User: The target is an SDR family oxidoreductase from Actinomycetes, possibly just one domain of it, and the binder is a 70-residue miniprotein.

Target: MLAQGSGAIVNMSSGAGLIGVPGYSGYAATKAAEIAMTKSSALEAAPHGVRVNAVCPGLVDTPMIAALDADQRKSLGAAHPLGRIARAEEIADAVVWLCSDKASFVTGIALPVDGCYTVP

Starting binder: HLYYFFLRNVIKKISESVRKGRSFVFVSFDFDDDFDFDIEEAILRKLRKNVDDDTDIIVLLSFDDDDDDD

In silico complex, binder last:
């Protein structure tokens, strides 16, 4: 229960922290470091009743993505085995779940929220 | 260096909440990401609906340096 002096931490990472992304080695290194820090922080925080997790989104429908033409959007959606890119609310729902008491035994993970983008 | 800044800032925010006897939730974004205000707004909206008034909601944008130094 958060009201009992507990806490929840979520770090936003990316699928780039889980798999290789050609041309983006610095970005990928930063995102992988966030995942490693999540694991170390979770171990340090656990005795204090604080959970620490990371969320790794796939592509999310933003104004920049919405401005692309239909073929480009279709290609980006097809890169995700669920057949589309995520809505911002879908990423937010995962974050809220990790912060909630329903995830009370979940700590130290890097959770992909990416429609299976990073699975193959 | 990112680990040091993350840990120091988190410790400061957590310590203040604990001194006040409050629980907390903390979400960290890296500013150098393709930062998406829509995701942040959705997170804040949903957290406000789902946490007690006695829970502090803390969101941090991370940079290479403290942004107040410039």
């Amino acid at each position: 229960m958060l009201a009992q002096g507990s806490g929840a931490i979520v770090n936003m990472s990316s699928g780039a922290g889980l798999i290789g992304v050609p041309g983006y080695s610095g970005y990928a290194a930063t995102k992988a470091a966030e995942i490693a820090m999540t694991k170390s922080s979770a171990l340090e925080a656990a005795p204090h009743g604080v959970r620490v997790n990371a969320v790794c989104p796939g592509l999310v429908d933003t104004p920049m993505i919405a401005a692309l033409d239909a073929d480009q959007r279709k290609s980006l959606g097809a890169a995700h085995p669920l057949g589309r890119i995520a809505r911002a609310e879908e990423i937010a729902d995962a974050v809220v779940w990790l912060c909630s008491d329903k995830a009370s035994f979940v700590t130290g993970i890097a959770l992909p929220v990416d429609g299976c983008y990073t699975v193959p | 260096h990112l680990y040091y800044f993350f840990l120091r800032n988190v410790i400061k925010k957590i310590s203040e909440s604990v001194r006040k006897g409050r629980s907390f939730v903390f979400v960290s974004f890296d500013f150098d990401d393709d930062f998406d205000f829509d995701i942040e707004e959705a997170i804040l909206r949903k957290l406000r609906k789902n946490v007690d008034d006695d829970t502090d909601i803390i969101v941090l944008l991370s940079f290479d340096d403290d942004d107040d130094d410039d």

What is the site like?

Reply: The binder's first strand pairs with the target strand around A8 and V10, while its second helix lies along the largely nonpolar target stretch from A88 to C99. All structures and binding changes here come from a computational model, not from measurement.

User: What happens to binding when the binder carries I11→V?

Reply: It probably stays level, so the starting design stands. Neither side chain makes lasting target contact from this spot in the first helix.

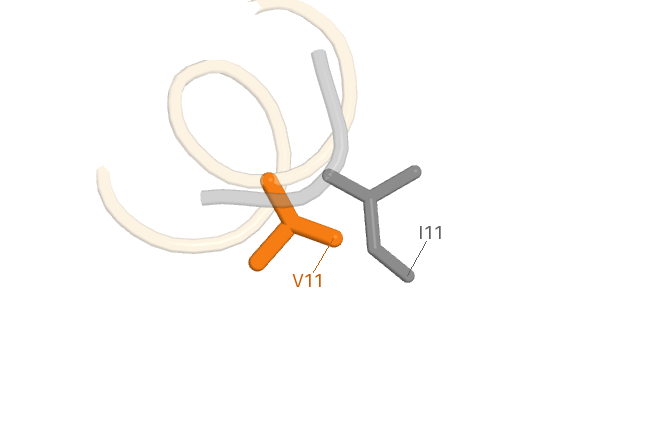
I11→V, with no target residue near enough to draw; close-ups show old side chains gray, new ones orange and target residues blue. Here and below, any dashes link polar atoms that lie close in one sampled model; the discussion ignores those that don't recur across predictions.

User: Is F6→T + D36→E bad news for binding?

Reply: Neither good nor bad, by prediction, and it is dropped. Position 6, in the first helix, has no stable contact either way. In the second helix, the longer E36 loses target T62, while the pose shifts and binder D38 reaches target P63.

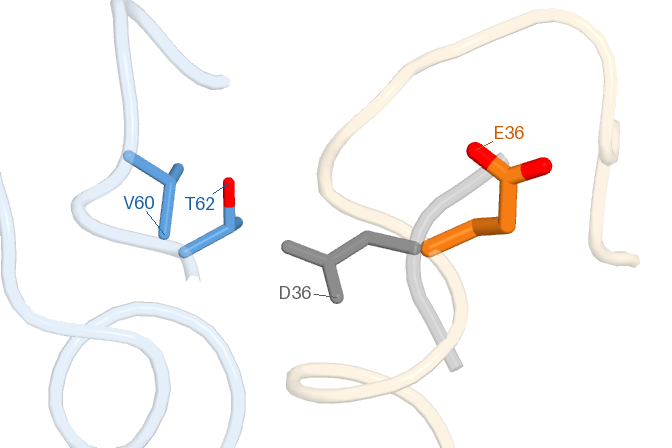
D36→E beside target V60 and T62.

User: What would you anticipate from F6→H alone?

Reply: Essentially no change in predicted binding, so it is not kept. Histidine engages the target no more steadily than phenylalanine.

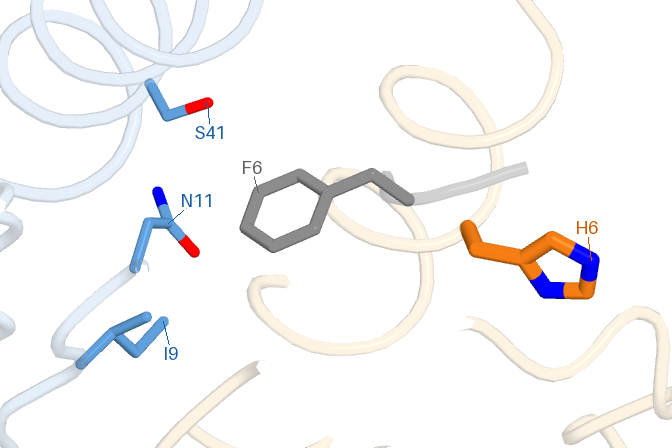
F6→H with target I9, N11 and S41.

User: Might L7→A + I39→V + L47→V bind more poorly?

Reply: No, binding should be similar, and the starting design stays. A7 gives up a marginal contact with target E44. In the second helix, V39 keeps target V60 but loses A88 and I91, and V47 only grazes V95 and V96 where leucine covered V96 and C99. New contacts, such as binder I43 with target M12, may compensate.

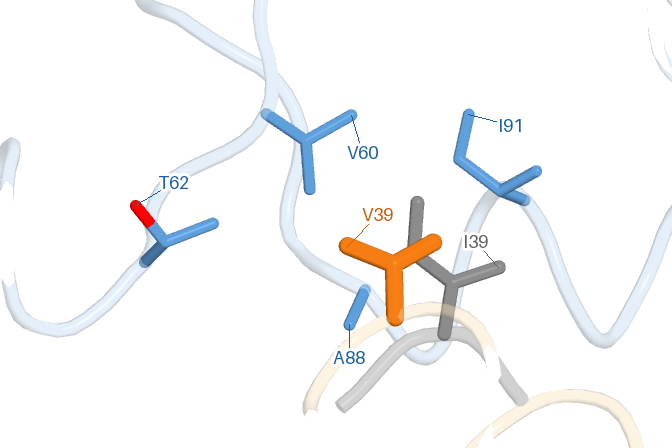
I39→V among target V60, T62, A88 and I91.

User: What happens with L7→A + I43→V + K46→Y?

Reply: Binding probably holds level, and these are set aside. A7 again lacks contact, and V43 still meets target A92 and V95. The uncharged Y46 rests against target E89, A92 and D93 but loses V96 and the salt bridge to D93.

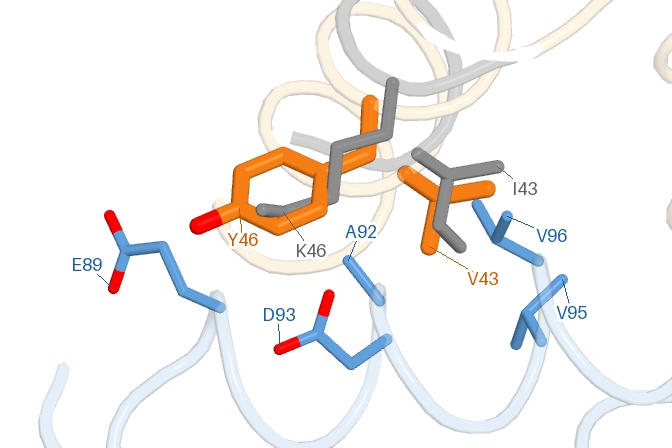
K46→Y and I43→V with target E89, A92, D93, V95 and V96.

User: Is F24→V + S28→F + F35→D bad news?

Reply: No, it is predicted to be good news, and becomes the best design so far. Strand positions 24 and 28 keep their backbone hydrogen bonds, although V24 loses target G7, I9 and V50, and F28 loses N11. In the second helix, D35 hydrogen-bonds to target T62, where phenylalanine had no regular partner. Binder I11 also reaches target S41 and A45. No single mutation can take the credit.

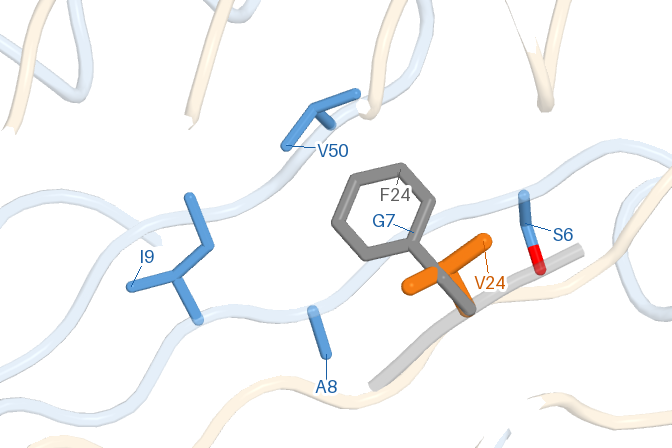
F24→V beside target S6, G7, A8, I9 and V50.

User: What would you anticipate from I11→V on this background?

Reply: A predicted improvement, which is carried forward. Valine keeps target A45 and releases S41, while binder L7 gains target M37 and binder V18 gains target V50. Now that position 11 touches the target, a smaller side chain may let the helix settle differently.

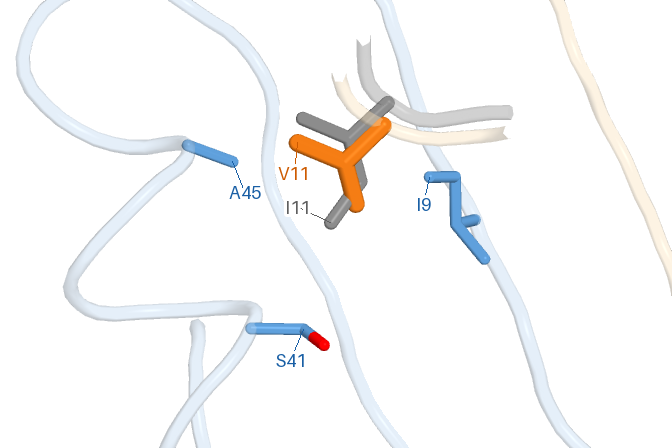
I11→V with target I9, S41 and A45.

User: Might V25→I + V51→F bind more poorly?

Reply: No, it should bind better, and both are kept. Strand residue I25 still meets target C99. In the loop after the second helix, F51 reaches target C99 and S100, which valine did not. The ring plausibly extends the nonpolar interface, though this round does not isolate it.

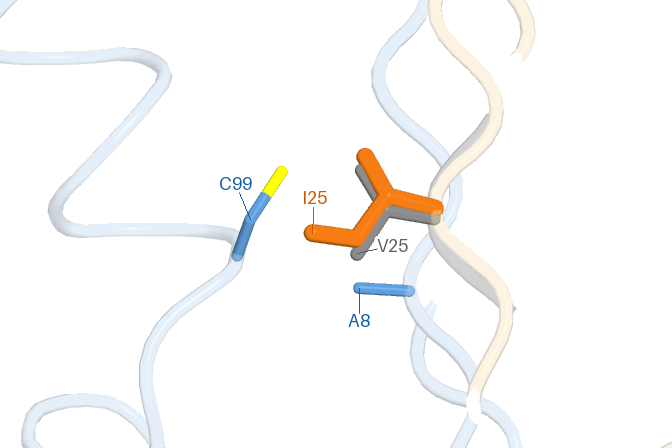
V25→I near target A8 and C99.

User: What happens with I14→V + D30→P?

Reply: Binding probably stays level, so neither is adopted. V14, in the first helix, retains target I9 and V50. In the strand, P30 removes a negative charge near target E34 and meets M12, but binder V18 and R22 lose backbone hydrogen bonds to target G5 and S6.

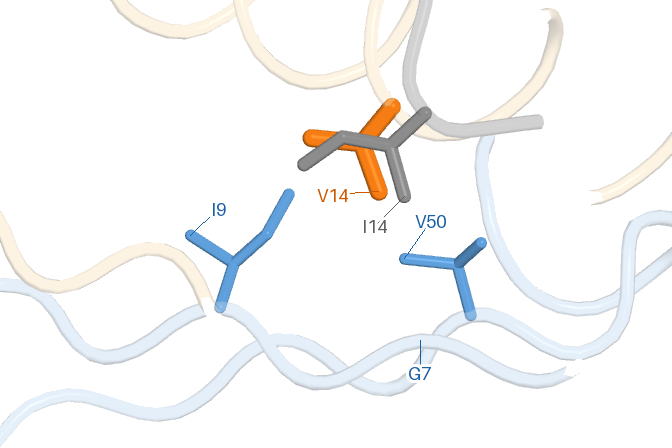
I14→V with target G7, I9 and V50.

User: Is R22→L bad news?

Reply: Yes, predicted binding falls, and arginine stays. In the loop before the strand, R22 forms a backbone hydrogen bond with target S6, whereas leucine only brushes G5 and S6. Binder V18 and S23 also lose their hydrogen bonds to those residues, although S23 finds new ones. Leucine has the same backbone groups, so the cause may be a rearranged loop.

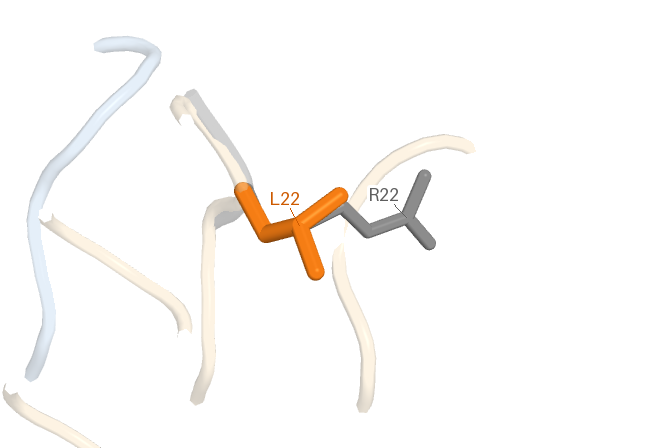
R22→L, with no target residue near enough to draw.

User: What would you anticipate from S23→K + D30→P + F31→S?

Reply: An expected improvement, giving a new best design so far. Along the strand, K23 loses serine's hydrogen bond to target S6, P30 nestles against target M12 and E34, and S31 hydrogen-bonds to E34, where phenylalanine had no steady contact. Binder D33 also bonds to target Y27. Easing charge repulsion may help, but D30→P brought no gain alongside I14→V, so the combination may matter.

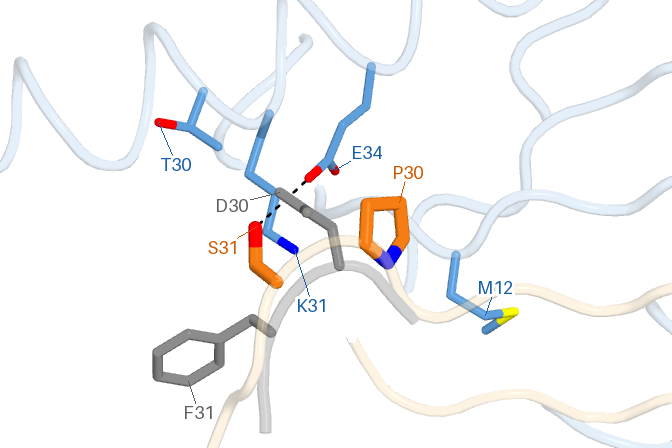
D30→P and F31→S with target M12, T30, K31 and E34.

User: Might K12→R + P30→D + D38→E bind more poorly?

Reply: No, similar binding is expected, and the design is left alone. Position 12, in the first helix, remains unengaged. D30 puts a negative charge back near target E34 but adds a backbone hydrogen bond to target K31. In the second helix, E38 spans target T62 and adds P63, perhaps offsetting the hydrogen bonds that binder S31 and D33 lose.

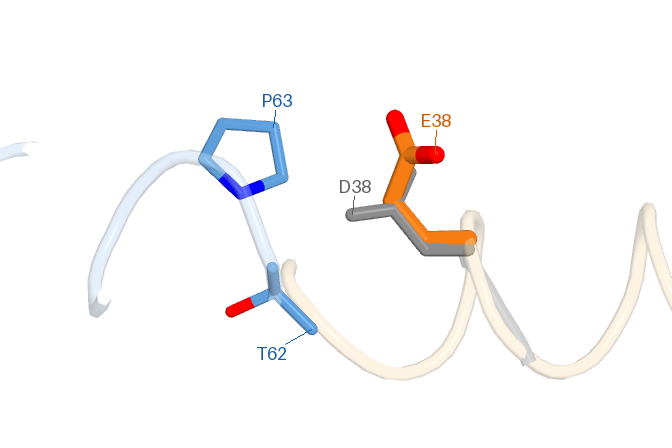
D38→E beside target T62 and P63.

User: What happens with D67→A?

Reply: Binding is probably unchanged, and aspartate remains. Neither residue holds on to the target from this acidic tail.

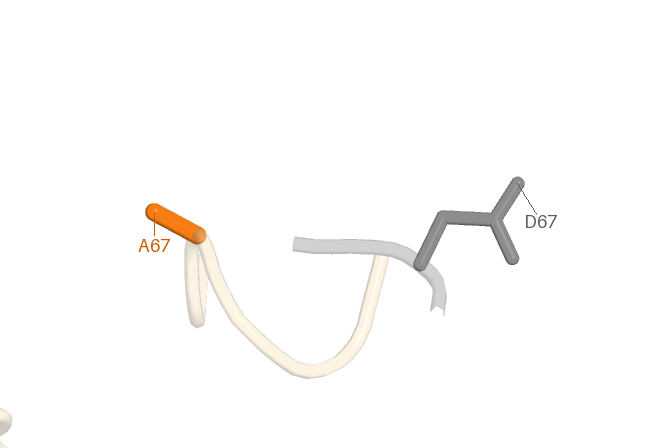
D67→A, with the old binder laid onto the new pose and no target residue near enough to draw.

User: Is I14→V by itself bad news?

Reply: It is predicted to be neutral, and is not kept. Valine still reaches target I9 and V50, so isoleucine's extra carbon seems dispensable.

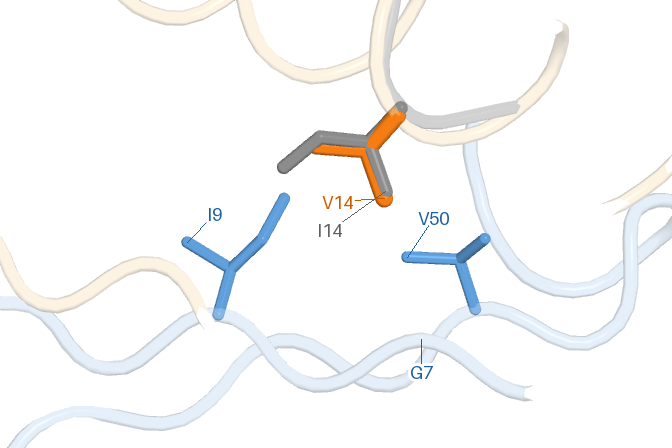
I14→V near target G7, I9 and V50.

User: What would you anticipate from I39→L?

Reply: Essentially no change in computed binding, so isoleucine stays. Leucine keeps target I91 and exchanges V60 for A88, apparently an even nonpolar trade.

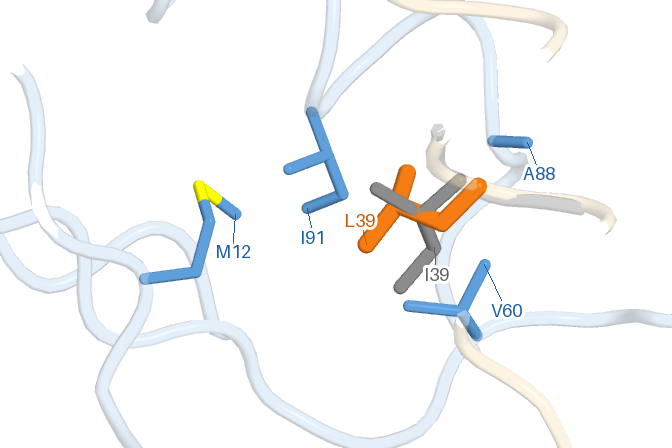
I39→L among target M12, V60, A88 and I91.

User: Might Y4→H + V11→I + A42→I bind more poorly?

Reply: No, binding should be comparable, and none is retained. In the first helix, H4 keeps target M37 and I11 regains S41. In the second, I42 adds target E89 to A88, but binder R45 loses its salt bridge to E89. These effects could mask any cost of undoing I11→V.

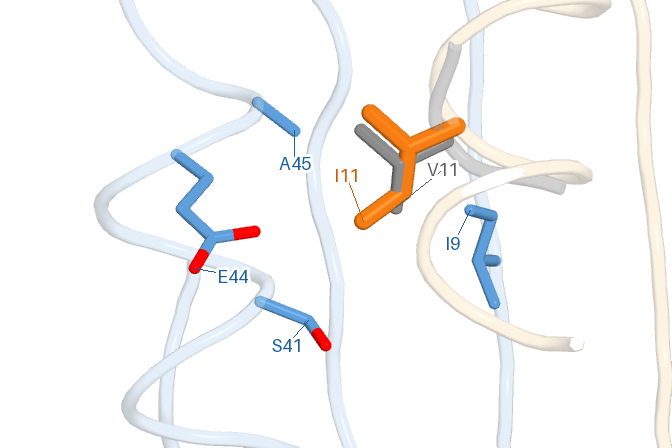
V11→I with target I9, S41, E44 and A45.

User: What happens with Y3→N + I58→T?

Reply: Binding probably improves, and both are carried forward. Near the N-terminus, N3 only skims target M37, where tyrosine lay against E34 and M37. Position 58, in the second strand, is unengaged either way. Binder D35 gains a hydrogen bond to the backbone of target M64, while binder S31 and D33 lose theirs, so the contacts do not clearly explain the gain.

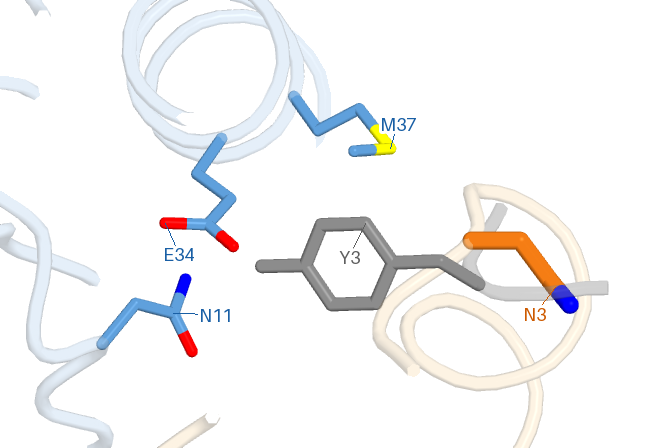
Y3→N near target N11, E34 and M37.

User: Is I14→V + A42→V bad news?

Reply: Neither good nor bad is the prediction, so both are dropped. V14 keeps its usual partners and V42 adds target E89, but binder D35 loses its bond to target M64, and binder I39 loses target I91.

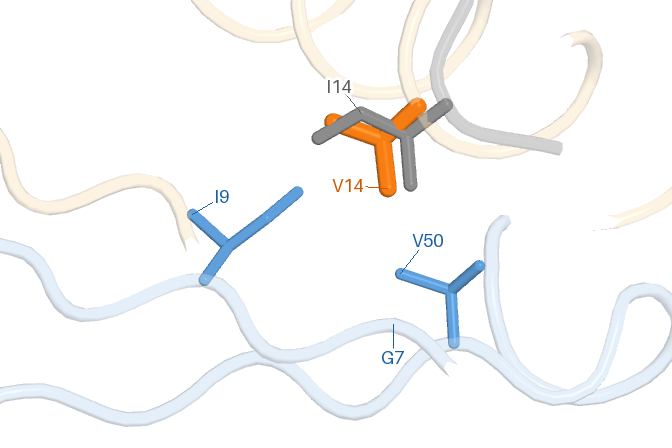
I14→V beside target G7, I9 and V50.

User: Which design is best overall?

Reply: The one from the Y3→N + I58→T round, which also carries I11→V, S23→K, F24→V, V25→I, S28→F, D30→P, F31→S, F35→D and V51→F. It is predicted to bind far better than the start, with a confidently modelled interface.

Final binder: HLNYFFLRNVVKKISESVRKGRKVIFVFFPSDDDDDFDIEEAILRKLRKNFDDDTDITVLLSFDDDDDDD

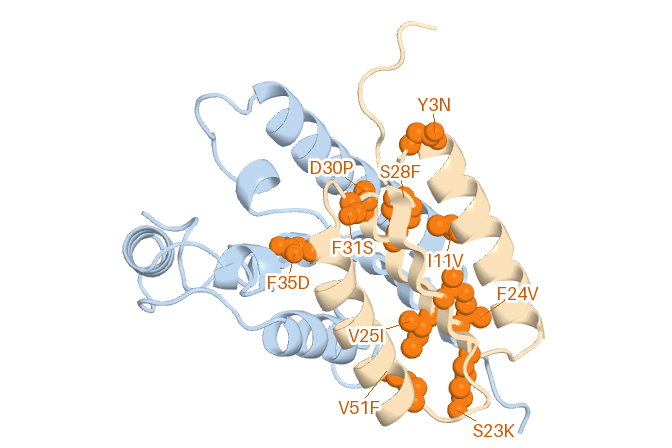
The final complex, with the target pale blue, the binder pale orange and side chains that differ from the start as orange spheres.

User: So what does this target want from a binder?

Reply: The predictions favor a strand whose positions 24, 26 and 28 pair through the backbone with target S6, A8, V10 and M12, preceded by R22 bonding to S6.

Around it, they favor nonpolar side chains: binder L7, V11 and I14 against target M37, A45, I9 and V50; binder I39, I43 and L47 against target V60 and I91 through C99; and binder I25 and F51 at target C99. Valine is preferred at 11 once that position makes contact, while 14 and 39 tolerate similar aliphatic residues.

At the polar edges, the best model has binder D35 hydrogen-bonding to target T62 and M64, uncharged P30 at target M12, and binder R8, R45 and K46 forming salt bridges with target E44, E89 and D93, though none is shown to be essential alone.

The predictions argue against leucine at 22, and give little reason to enlarge 42 or to alter unengaged positions such as 6 and 67.